The target is UPF0235 protein GL267_00605 from Acidithiobacillus.

Target sequence: MLPPYLRLQGDGLYLRVHVQPGAKADEITGCHGDALKIRLRARAMEGAANTALSAFLCATLHLRNSQITLVQGESARTKVLWIRAASTRTRSQLAEYATPSYPNPVHRKIR

Starting nanobody (VHH), numbered sequentially along the chain: DVQLQASGGGSVQAGGSLRLSCVASQNVADFDVVGWYRQVPGSQRERVALIIGTENNYAGSVEGRFTISRDNAKNSIYLQMNNLKPEDSAVYYCRAIDEDDYWGQGTQVTVSS

Predicted structure:
């Protein structure tokens, strides 16, 4: 049921991401392997990408800064964050990024 | 307001050991995350070790050498640092997180070769 980039623990969860810095916009672009792919405008330099990642996720998921902690991959593109007190809404929102979406719904038969 | 008091830093030769302590003004069991970070002048604070719920989490550079623990009866968080290296020299800060984010004042660790 849960995508490979999510793992529940207690009232929180671990989120695995793959970060692409230096992009034209901050955005989640879907599932990439066992990670959620996130593009960030921030450049790939000491901590800038990590700071931008945390800020982007807090804004996108409506989290306080104290709810998100980088717990692996500080110097790598693949990172793991722990999200404290992740609501059901937050969990559902994160899981939806694994659902394929097509640019033209007319090509997909929808009943 | 939560107070965190870090201690146990000092000077040691490479290969040596130190044990850091952080005493909290409330029950450490009340925090969802507790742990240690370190900072060298001119750099950002970096994660050293965390306790998240019942799981311990270490930076790769310290795994196998450092051990984090807590003692709820003493409201304390510890970092046992073994086989210290000069690159471990830094100010070490304890951190505790519940609804808010708390930091200790730091304790200096200096490892000479």
């Amino acid at each position: 049921m849960l995508p490979p980039y999510l793992r529940l623990q207690g009232d929180g969860l671990y989120l695995r991401v793959h970060v692409q810095p230096g992009a034209k916009a901050d955005e989640i672009t879907g599932c990439h392997g066992d990670a959620l792919k996130i593009r960030l405008r921030a450049r790939a330099m000491e901590g800038a990408a990590n700071t931008a990642l945390s800020a982007f996720l807090c804004a996108t998921l409506h989290l306080r800064n104290s709810q998100i902690t980088l717990v692996q991959g500080e110097s790598a593109r693949t990172k793991v964050l722990w999200i404290r007190a992740a609501s059901t809404r937050t969990r559902s929102q994160l899981a939806e990024y694994a659902t394929p979406s097509y640019p033209n719904p007319v090509h997909r038969k929808i009943r | 307001d939560v107070q965190l008091q870090a201690s146990g830093g000092g000077s040691v030769q490479a290969g040596g050991s130190l044990r850091l302590s952080c005493v909290a003004s409330q029950n450490v069991a009340d925090f969802d995350v507790v742990g240690w970070y370190r900072q060298v002048p001119g750099s950002q604070r970096e994660r050293v070790a965390l306790i998240i719920g019942t799981e311990n989490n270490y930076a790769g550079s310290v795994e196998g050498r450092f051990t984090i623990s807590r003692d709820n009866a003493k409201n304390s968080i510890y970092l046992q640092m073994n086989n210290l290296k000069p690159e471990d020299s830094a100010v070490y800060y304890c951190r505790a997180i519940d609804e808010d984010d708390y930091w200790g004042q730091g304790t200096q660790v200096t490892v000479s070769s």

All structures and binding changes described here are computed predictions, not laboratory measurements.

Round 1 tests N56L in CDR2 of the binder. Its predicted effect on binding is favorable. Neither asparagine nor leucine makes a stable contact with the target at this position, so the contacts do not explain the gain. An indirect effect on the loop is possible, since the neighboring binder residues E55 and N57 both touch the target. N56L is carried forward, and this design becomes the baseline.

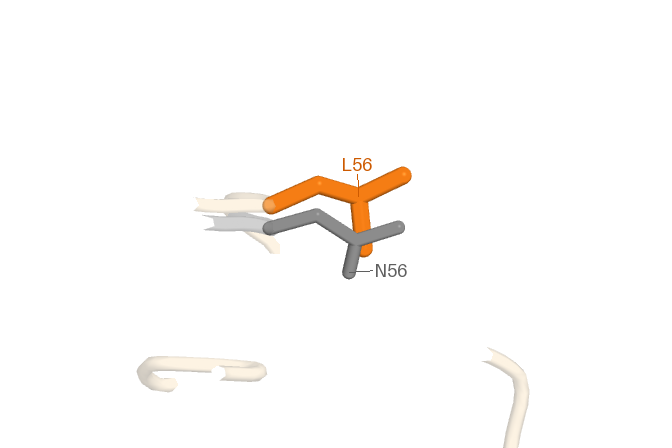
Binder mutation N56L, with no target residue near enough to draw; in all close-ups the old side chain is gray, the new one orange and target residues blue. The close-ups each come from a single predicted structure, whose polar contacts are dashed; the text counts only contacts that most of the models share.

In round 2, introducing E55V+E99D is predicted to lower binding sharply, and the variant has no reliable bound structure. In the baseline, CDR2 residue E55 forms a salt bridge with target R7, lies against target Q9 and Y14, and hydrogen-bonds to the latter. In CDR3, the backbone of E99 hydrogen-bonds to target R64 and S66. Valine removes one carboxylate and aspartate shortens the reach of the other, but their effects cannot be separated. Neither is kept.

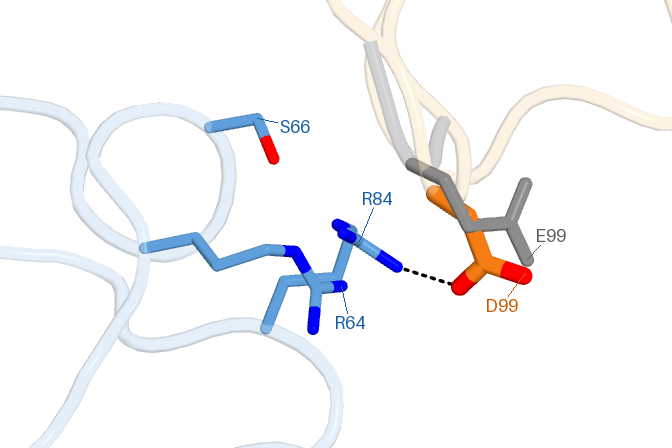
Binder mutation E99D with target R64, S66 and R84.

Round 3 tests R95S+D101E in CDR3. In this model, the pair appears to leave the binder much worse at binding the target, with no well-defined complex. Binder R95 only grazes target T69, and D101 only grazes target S66, so lost contacts hardly account for the result. These charged residues near the ends of CDR3 may instead help set the shape of the loop. The baseline stands.

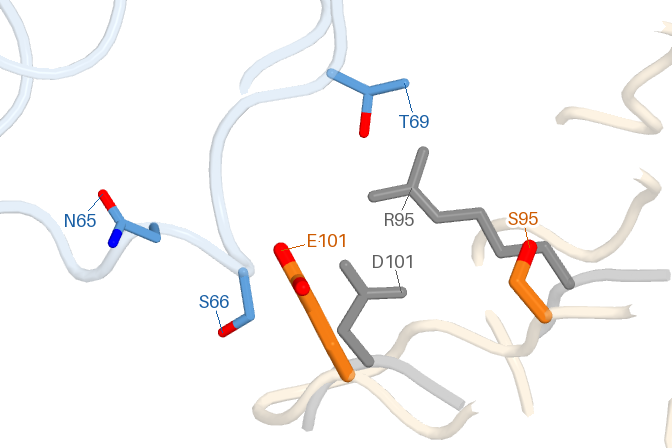
Binder mutations R95S and D101E with target N65, S66 and T69.

For round 4, L50M+I52Q in CDR2, the prediction is that binding is far down, and the binder cannot be placed with confidence. Its I52 normally rests on a hydrophobic patch formed by target Y14, V71 and W82, while its backbone hydrogen-bonds to target Q9. A polar glutamine is plausibly a poor match for that patch. Binder L50 only brushes target T69 and V71, although methionine there may also contribute to the loss. Both mutations are dropped.

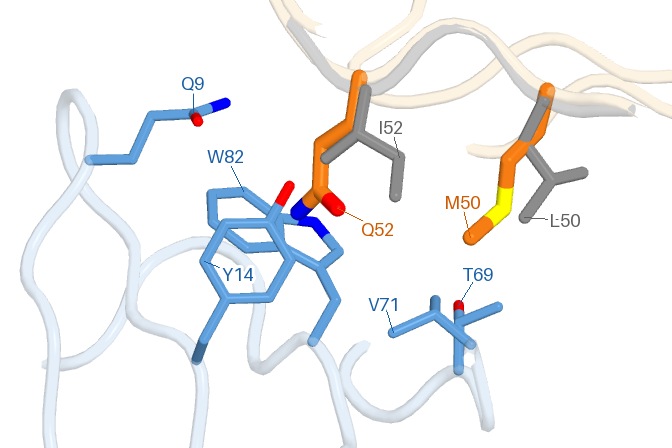
Binder mutations L50M and I52Q, superposed on the baseline pose, with target Q9, Y14, T69, V71 and W82.

Round 5 combines G53P+D101L. In silico, the variant's affinity declines steeply relative to the baseline, and no dependable pose emerges. Binder G53 and D101 have only marginal contact with target Q9 and S66, respectively. Proline restricts the backbone immediately after I52 and could distort CDR2, while leucine removes a charge from CDR3. Either could be responsible, and the baseline is retained.

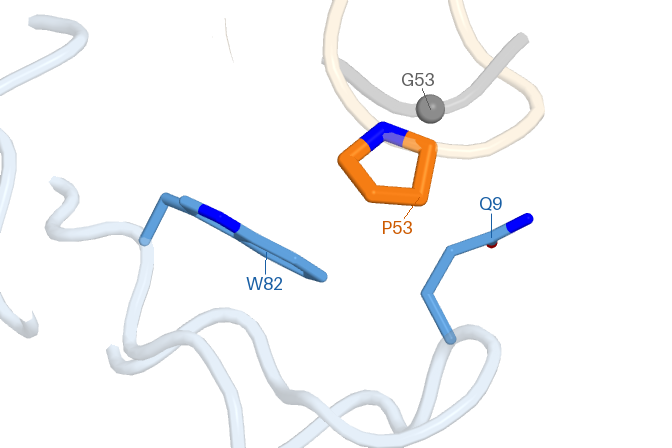
Binder mutation G53P with target Q9 and W82.

In round 6, the predicted effect of D98N+D100G on binding is strongly detrimental, leaving the binding mode unresolved. Binder D98 hydrogen-bonds to target R84 through its backbone, which asparagine could in principle also do, and D100 sits at the edge of contact with target S66. Together the mutations strip two negative charges from a loop facing target R64 and R84, and glycine adds flexibility. These are possible causes only. The pair is discarded.

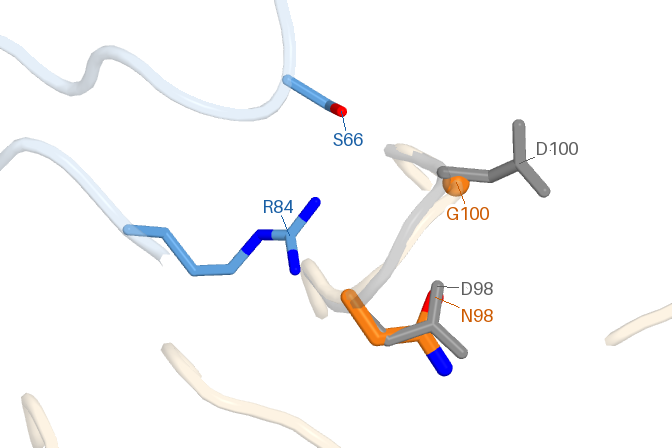
Binder mutations D98N and D100G, superposed on the baseline pose, with target S66 and R84.

In round 7, introducing L50I+I97V is expected to lower binding substantially, with no credible pose remaining. Both changes are conservative. Valine takes one carbon from the CDR3 side chain that sits against target S66, and isoleucine moves the branch point of a side chain that skims target T69 and V71. The size of the loss suggests sensitivity to shape at one or both sites. The baseline is unchanged.

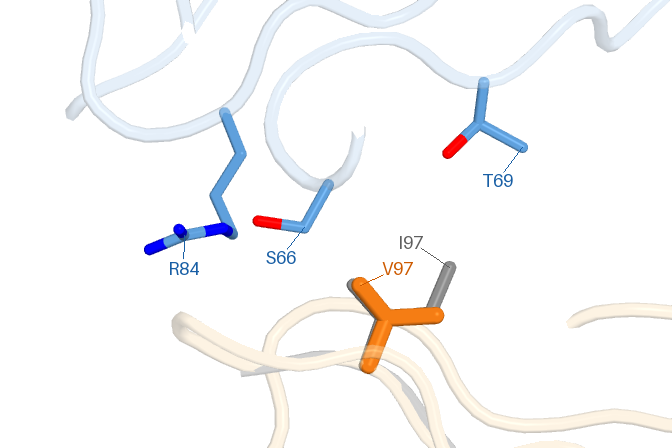
Binder mutation I97V, superposed on the baseline pose, with target S66, T69 and R84.

Round 8 tests I52V+E55D. In this model, the binder appears far worse at binding the target and settles into no clear position. Each CDR2 side chain keeps its chemistry but loses a carbon. Valine may underfill the patch of target Y14, V71 and W82, and aspartate would have to reach target R7 and Y14 with a shorter side chain. This round does not distinguish the two, and neither is adopted.

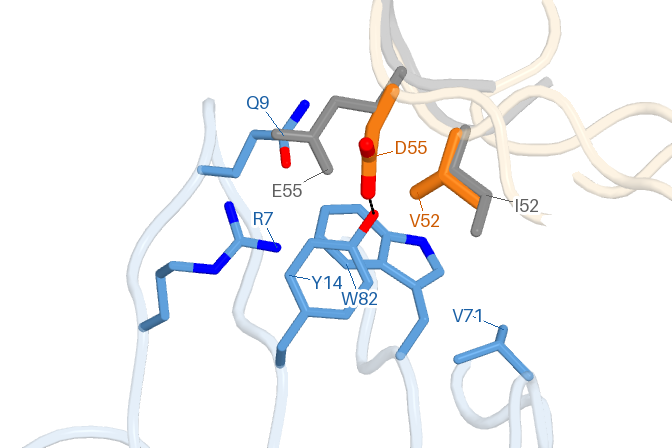
Binder mutations I52V and E55D with target R7, Q9, Y14, V71 and W82.

For round 9, D98W+E99Q, the computed call is that binding is sharply down, and the modelled complex is unreliable. These two binder residues provide the backbone hydrogen bonds from CDR3 to target R64, S66 and R84. A bulky tryptophan could displace that backbone, and the loss of both acidic groups could reduce attraction to the target arginines. The baseline stays.

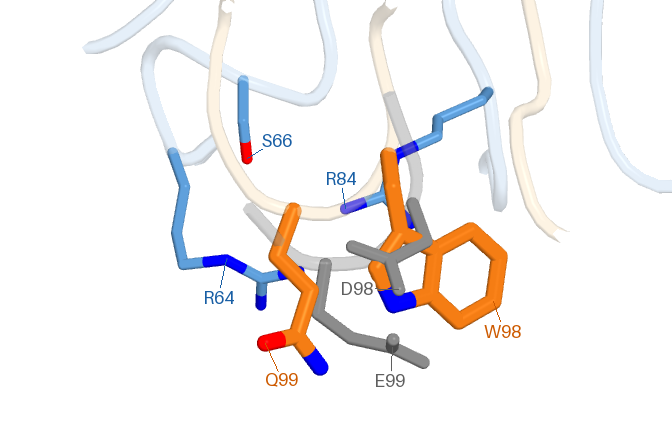
Binder mutations D98W and E99Q with target R64, S66 and R84.

Round 10 combines G53Q+D98N. In silico, the variant's affinity improves greatly over the baseline. Where glycine scarcely reached target Q9, binder Q53 hydrogen-bonds to target D11 and lies against target W82, extending the CDR2 contact surface. Binder N98 preserves the backbone hydrogen bond to target R84. Elsewhere, binder D100 gains a salt bridge with target R64, binder E55 stops packing against target Y14, and binder D32 comes close to the like-charged target D11.

The new glutamine contacts offer an explanation, although neither mutation is tested alone. Because D98N is tolerated here, suspicion for round 6 shifts toward D100G. Both G53Q and D98N enter the baseline.

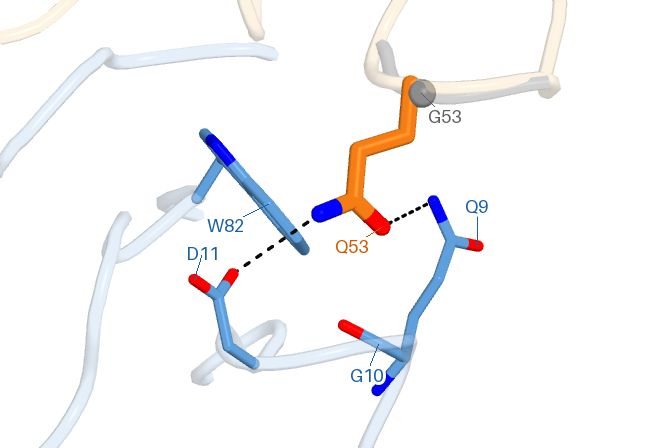
Binder mutation G53Q with target Q9, G10, D11 and W82.

In round 11, the modelled effect of E55Y+N57L on binding is highly detrimental, and no trustworthy pose is obtained. Binder N57 hydrogen-bonds to the backbone of target V71, which a leucine side chain cannot do. Tyrosine replaces the acid paired with target R7 and may be too large for the space beside target Q9 and Y14. The share of each is unknown, and both are rejected.

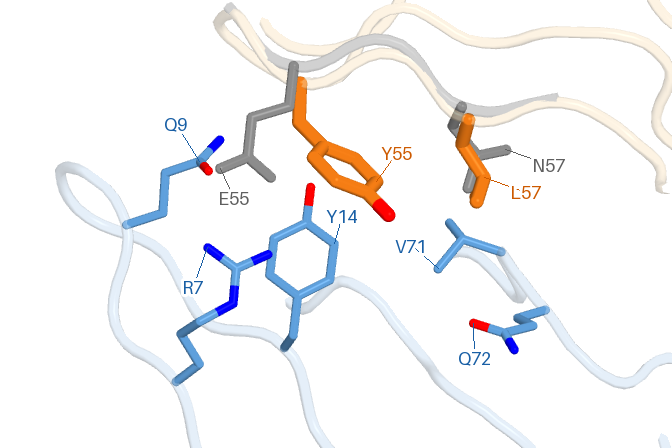
Binder mutations E55Y and N57L, superposed on the baseline pose, with target R7, Q9, Y14, V71 and Q72.

In round 12, introducing D32Y+L50G is predicted to lower binding severely, and the binder's placement becomes uncertain. Tyrosine would remove the like-charge pairing between CDR1 residue D32 and target D11, but it also gives up a salt bridge with target R84 and adds bulk there. Glycine removes the binder's L50 side chain altogether, possibly leaving a gap near target T69 and V71. The baseline holds.

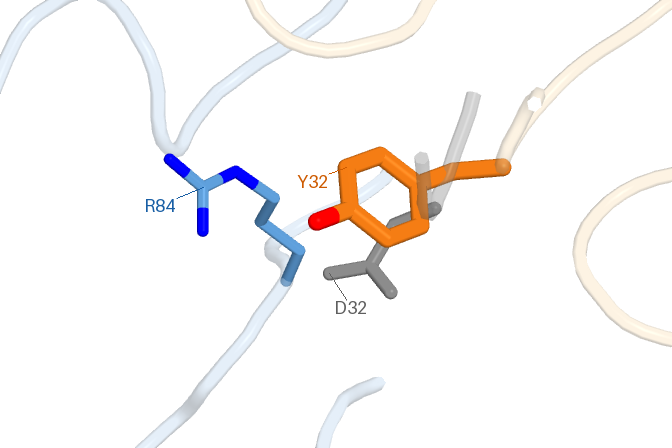
Binder mutation D32Y with target R84.

Round 13 tests E55D+E99D. In this model, the binder appears no better or worse at binding the target. Its D55 keeps the salt bridge with target R7 and the hydrogen bond to target Y14, and it hydrogen-bonds to target Q9 instead of packing against it. Binder D99 retains the salt bridges that glutamate now makes with target R64 and R84, along with the backbone bond to target S66, but loses the one to target R64. Shorter acids thus seem adequate, which makes I52V the likelier problem in round 8, though the baseline differed then. Neither mutation is carried forward.

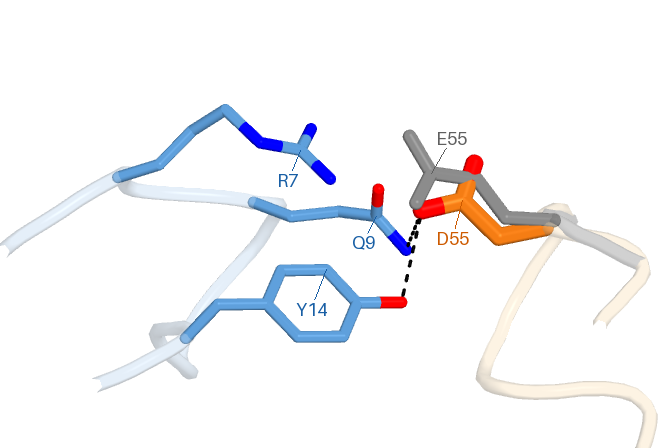
Binder mutation E55D with target R7, Q9 and Y14.

For round 14, I52M+D101A, predicted binding is markedly down. Binder M52 still covers target Y14, V71 and W82, but the backbone hydrogen bond to target Q9 is gone. Binder A101 remains in faint contact with target S66, and binder E55 regains its packing against target Y14. Hydrophobicity alone may be insufficient at position 52, where the branched isoleucine could help position the backbone. D101A may also contribute, as every variant altering that residue so far has fared poorly. The baseline is kept.

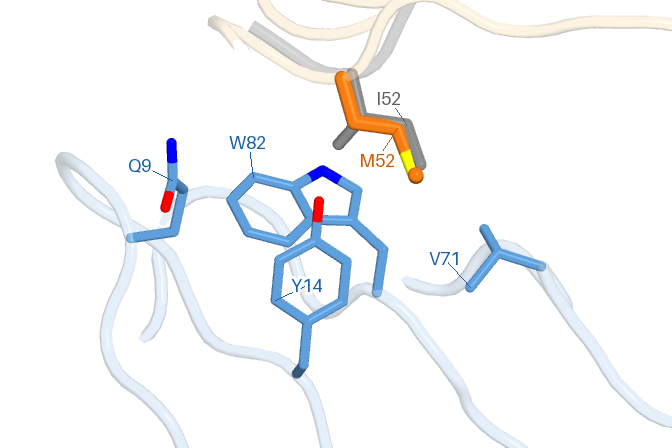
Binder mutation I52M with target Q9, Y14, V71 and W82.

Round 15 combines L50K+N98Y. In silico, affinity falls far below that of the baseline, and the variant lacks a convincing bound structure. Lysine brings a charge to a nonpolar binder position beside target T69 and V71. Tyrosine, like tryptophan in round 9, puts a large ring where the binder backbone meets target R84. Either could disrupt the fit, and neither is retained.

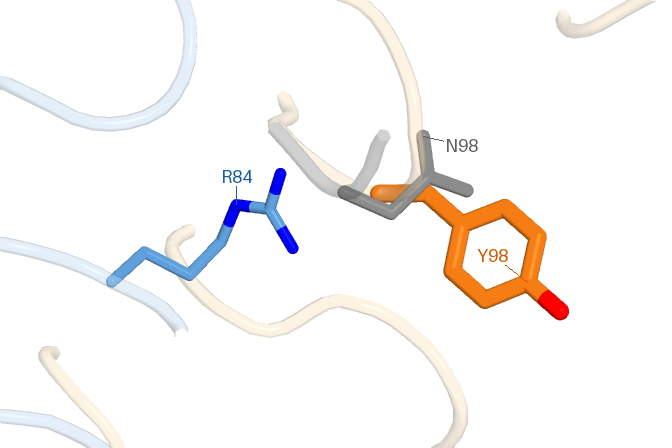
Binder mutation N98Y, superposed on the baseline pose, with target R84.

In round 16, the predicted effect of E99D alone on binding is neutral. Binder D99 again forms salt bridges with target R64 and R84 and keeps its backbone hydrogen bond to target S66, while losing that to target R64. Binder Q53 also picks up packing against target Q9. Either acid appears to suit this basic site, and comparison with round 13 implies that E55D is roughly neutral as well. The baseline keeps E99.

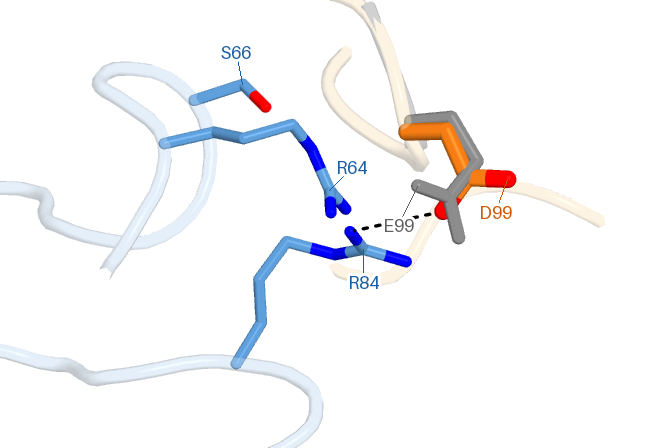
Binder mutation E99D with target R64, S66 and R84.

In round 17, introducing V34L+E55V is predicted to raise binding to the target. Binder V55 still lies against target Q9 but gives up the salt bridge with target R7 and the hydrogen bond to target Y14. Position 34 in CDR1 makes no lasting target contact as either valine or leucine. Nearby, binder D32 trades its salt bridge with target R84 for a hydrogen bond and packing with target W82, and binder L50 now rests against target V71.

The larger leucine may adjust the loops from within, but the gain cannot be assigned to either mutation. Both E55V and E99D have now been tolerated separately, so their loss in round 2 may reflect the combination or the earlier baseline. V34L and E55V are carried forward.

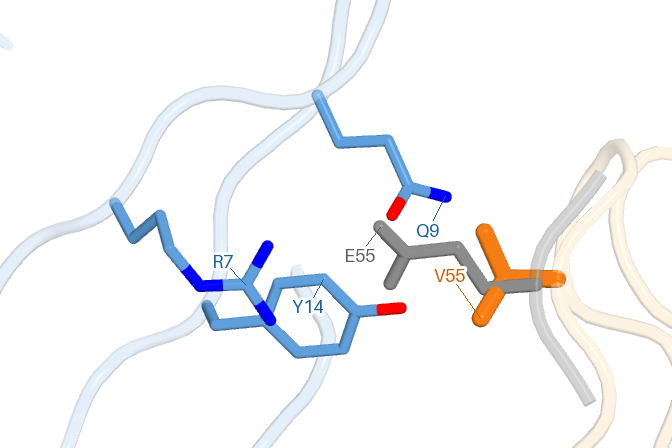
Binder mutation E55V with target R7, Q9 and Y14.

Round 18 tests R95E+D101F. In this model, the binder appears much worse at binding the target, and its pose is poorly defined. As in round 3, the original residues make only glancing contact with target T69 and S66. Reversing one charge and replacing the other with an aromatic ring may disturb the conformation of CDR3, though the interface contacts do not establish this. The baseline remains.

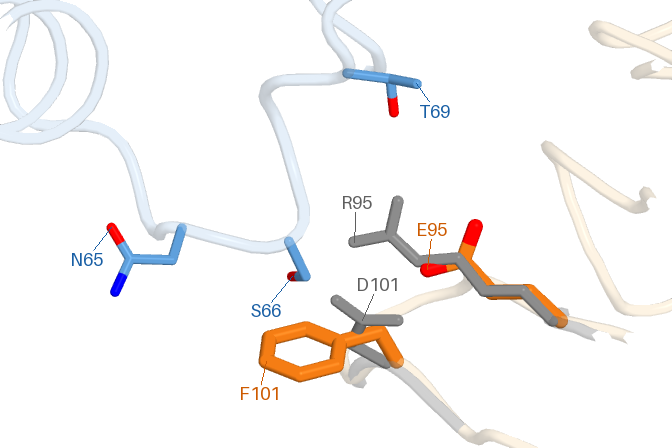
Binder mutations R95E and D101F with target N65, S66 and T69.

For round 19, I52V+Q53G, the modelled call is that binding is far down, with no reliable complex. Glycine removes the binder side chain that by now hydrogen-bonds to target Q9 and D11 and lies against target W82. Valine trims the adjacent contact with target Y14, V71 and W82. Since earlier baselines held a pose with G53, the valine is a plausible contributor, as in round 8. Both mutations are dropped.

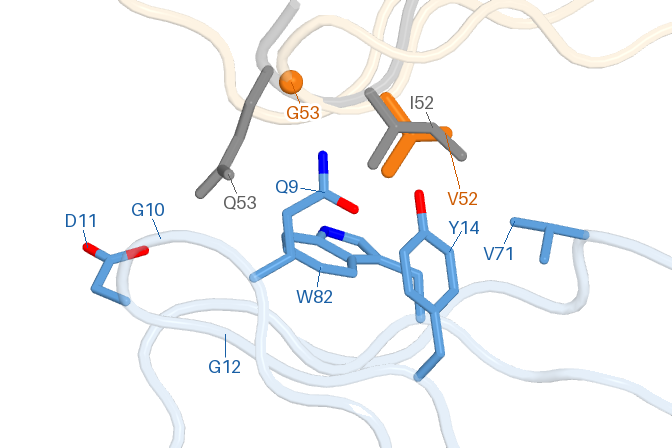
Binder mutations I52V and Q53G with target Q9, G10, D11, G12, Y14, V71 and W82.

The best design overall is that of round 17, carrying V34L+G53Q+E55V+N56L+D98N. It is predicted to bind far better than the starting nanobody, and its interface is modelled with confidence.

Final sequence: DVQLQASGGGSVQAGGSLRLSCVASQNVADFDVLGWYRQVPGSQRERVALIIQTVLNYAGSVEGRFTISRDNAKNSIYLQMNNLKPEDSAVYYCRAINEDDYWGQGTQVTVSS

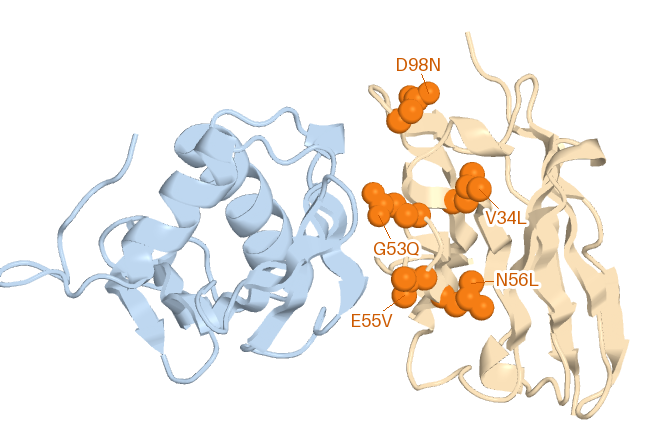
The final complex, with the target in pale blue, the binder in pale orange and side chains that differ from the start as orange spheres.

The predictions favor a binder that covers the target's hydrophobic Y14, V71 and W82 patch and forms hydrogen bonds around it. Isoleucine at binder position 52 sits at its center, flanked by L50 on target V71 and by Q53, which contacts target W82, Q9 and D11. Binder D32 also meets target W82, and binder N57 and R47 hydrogen-bond to the backbone of target V71. The framework adds a salt bridge from R47 to target E74 and packing of Q44 against target G47. Binder position 55 accepts glutamate, aspartate or valine in a suitable background, so the salt bridge with target R7 appears dispensable. Leucines at binder positions 34 and 56 accompany gains without stable target contacts.

At target R64, S66 and R84, the predictions favor an acidic CDR3 with its backbone hydrogen bonds intact. This means glutamate or aspartate at binder position 99, aspartate at 100, a small polar residue at 98 and isoleucine at 97 against target S66.

The models argue against large aromatics at binder positions 32, 55 and 98, proline at 53, glycine at 100 and leucine at 57. Every variant that replaces binder L50, I52, R95 or D101 also shows a large predicted loss, even when the substitution is conservative. These cautions all come from paired mutations, so they indicate risk rather than the cost of any single change.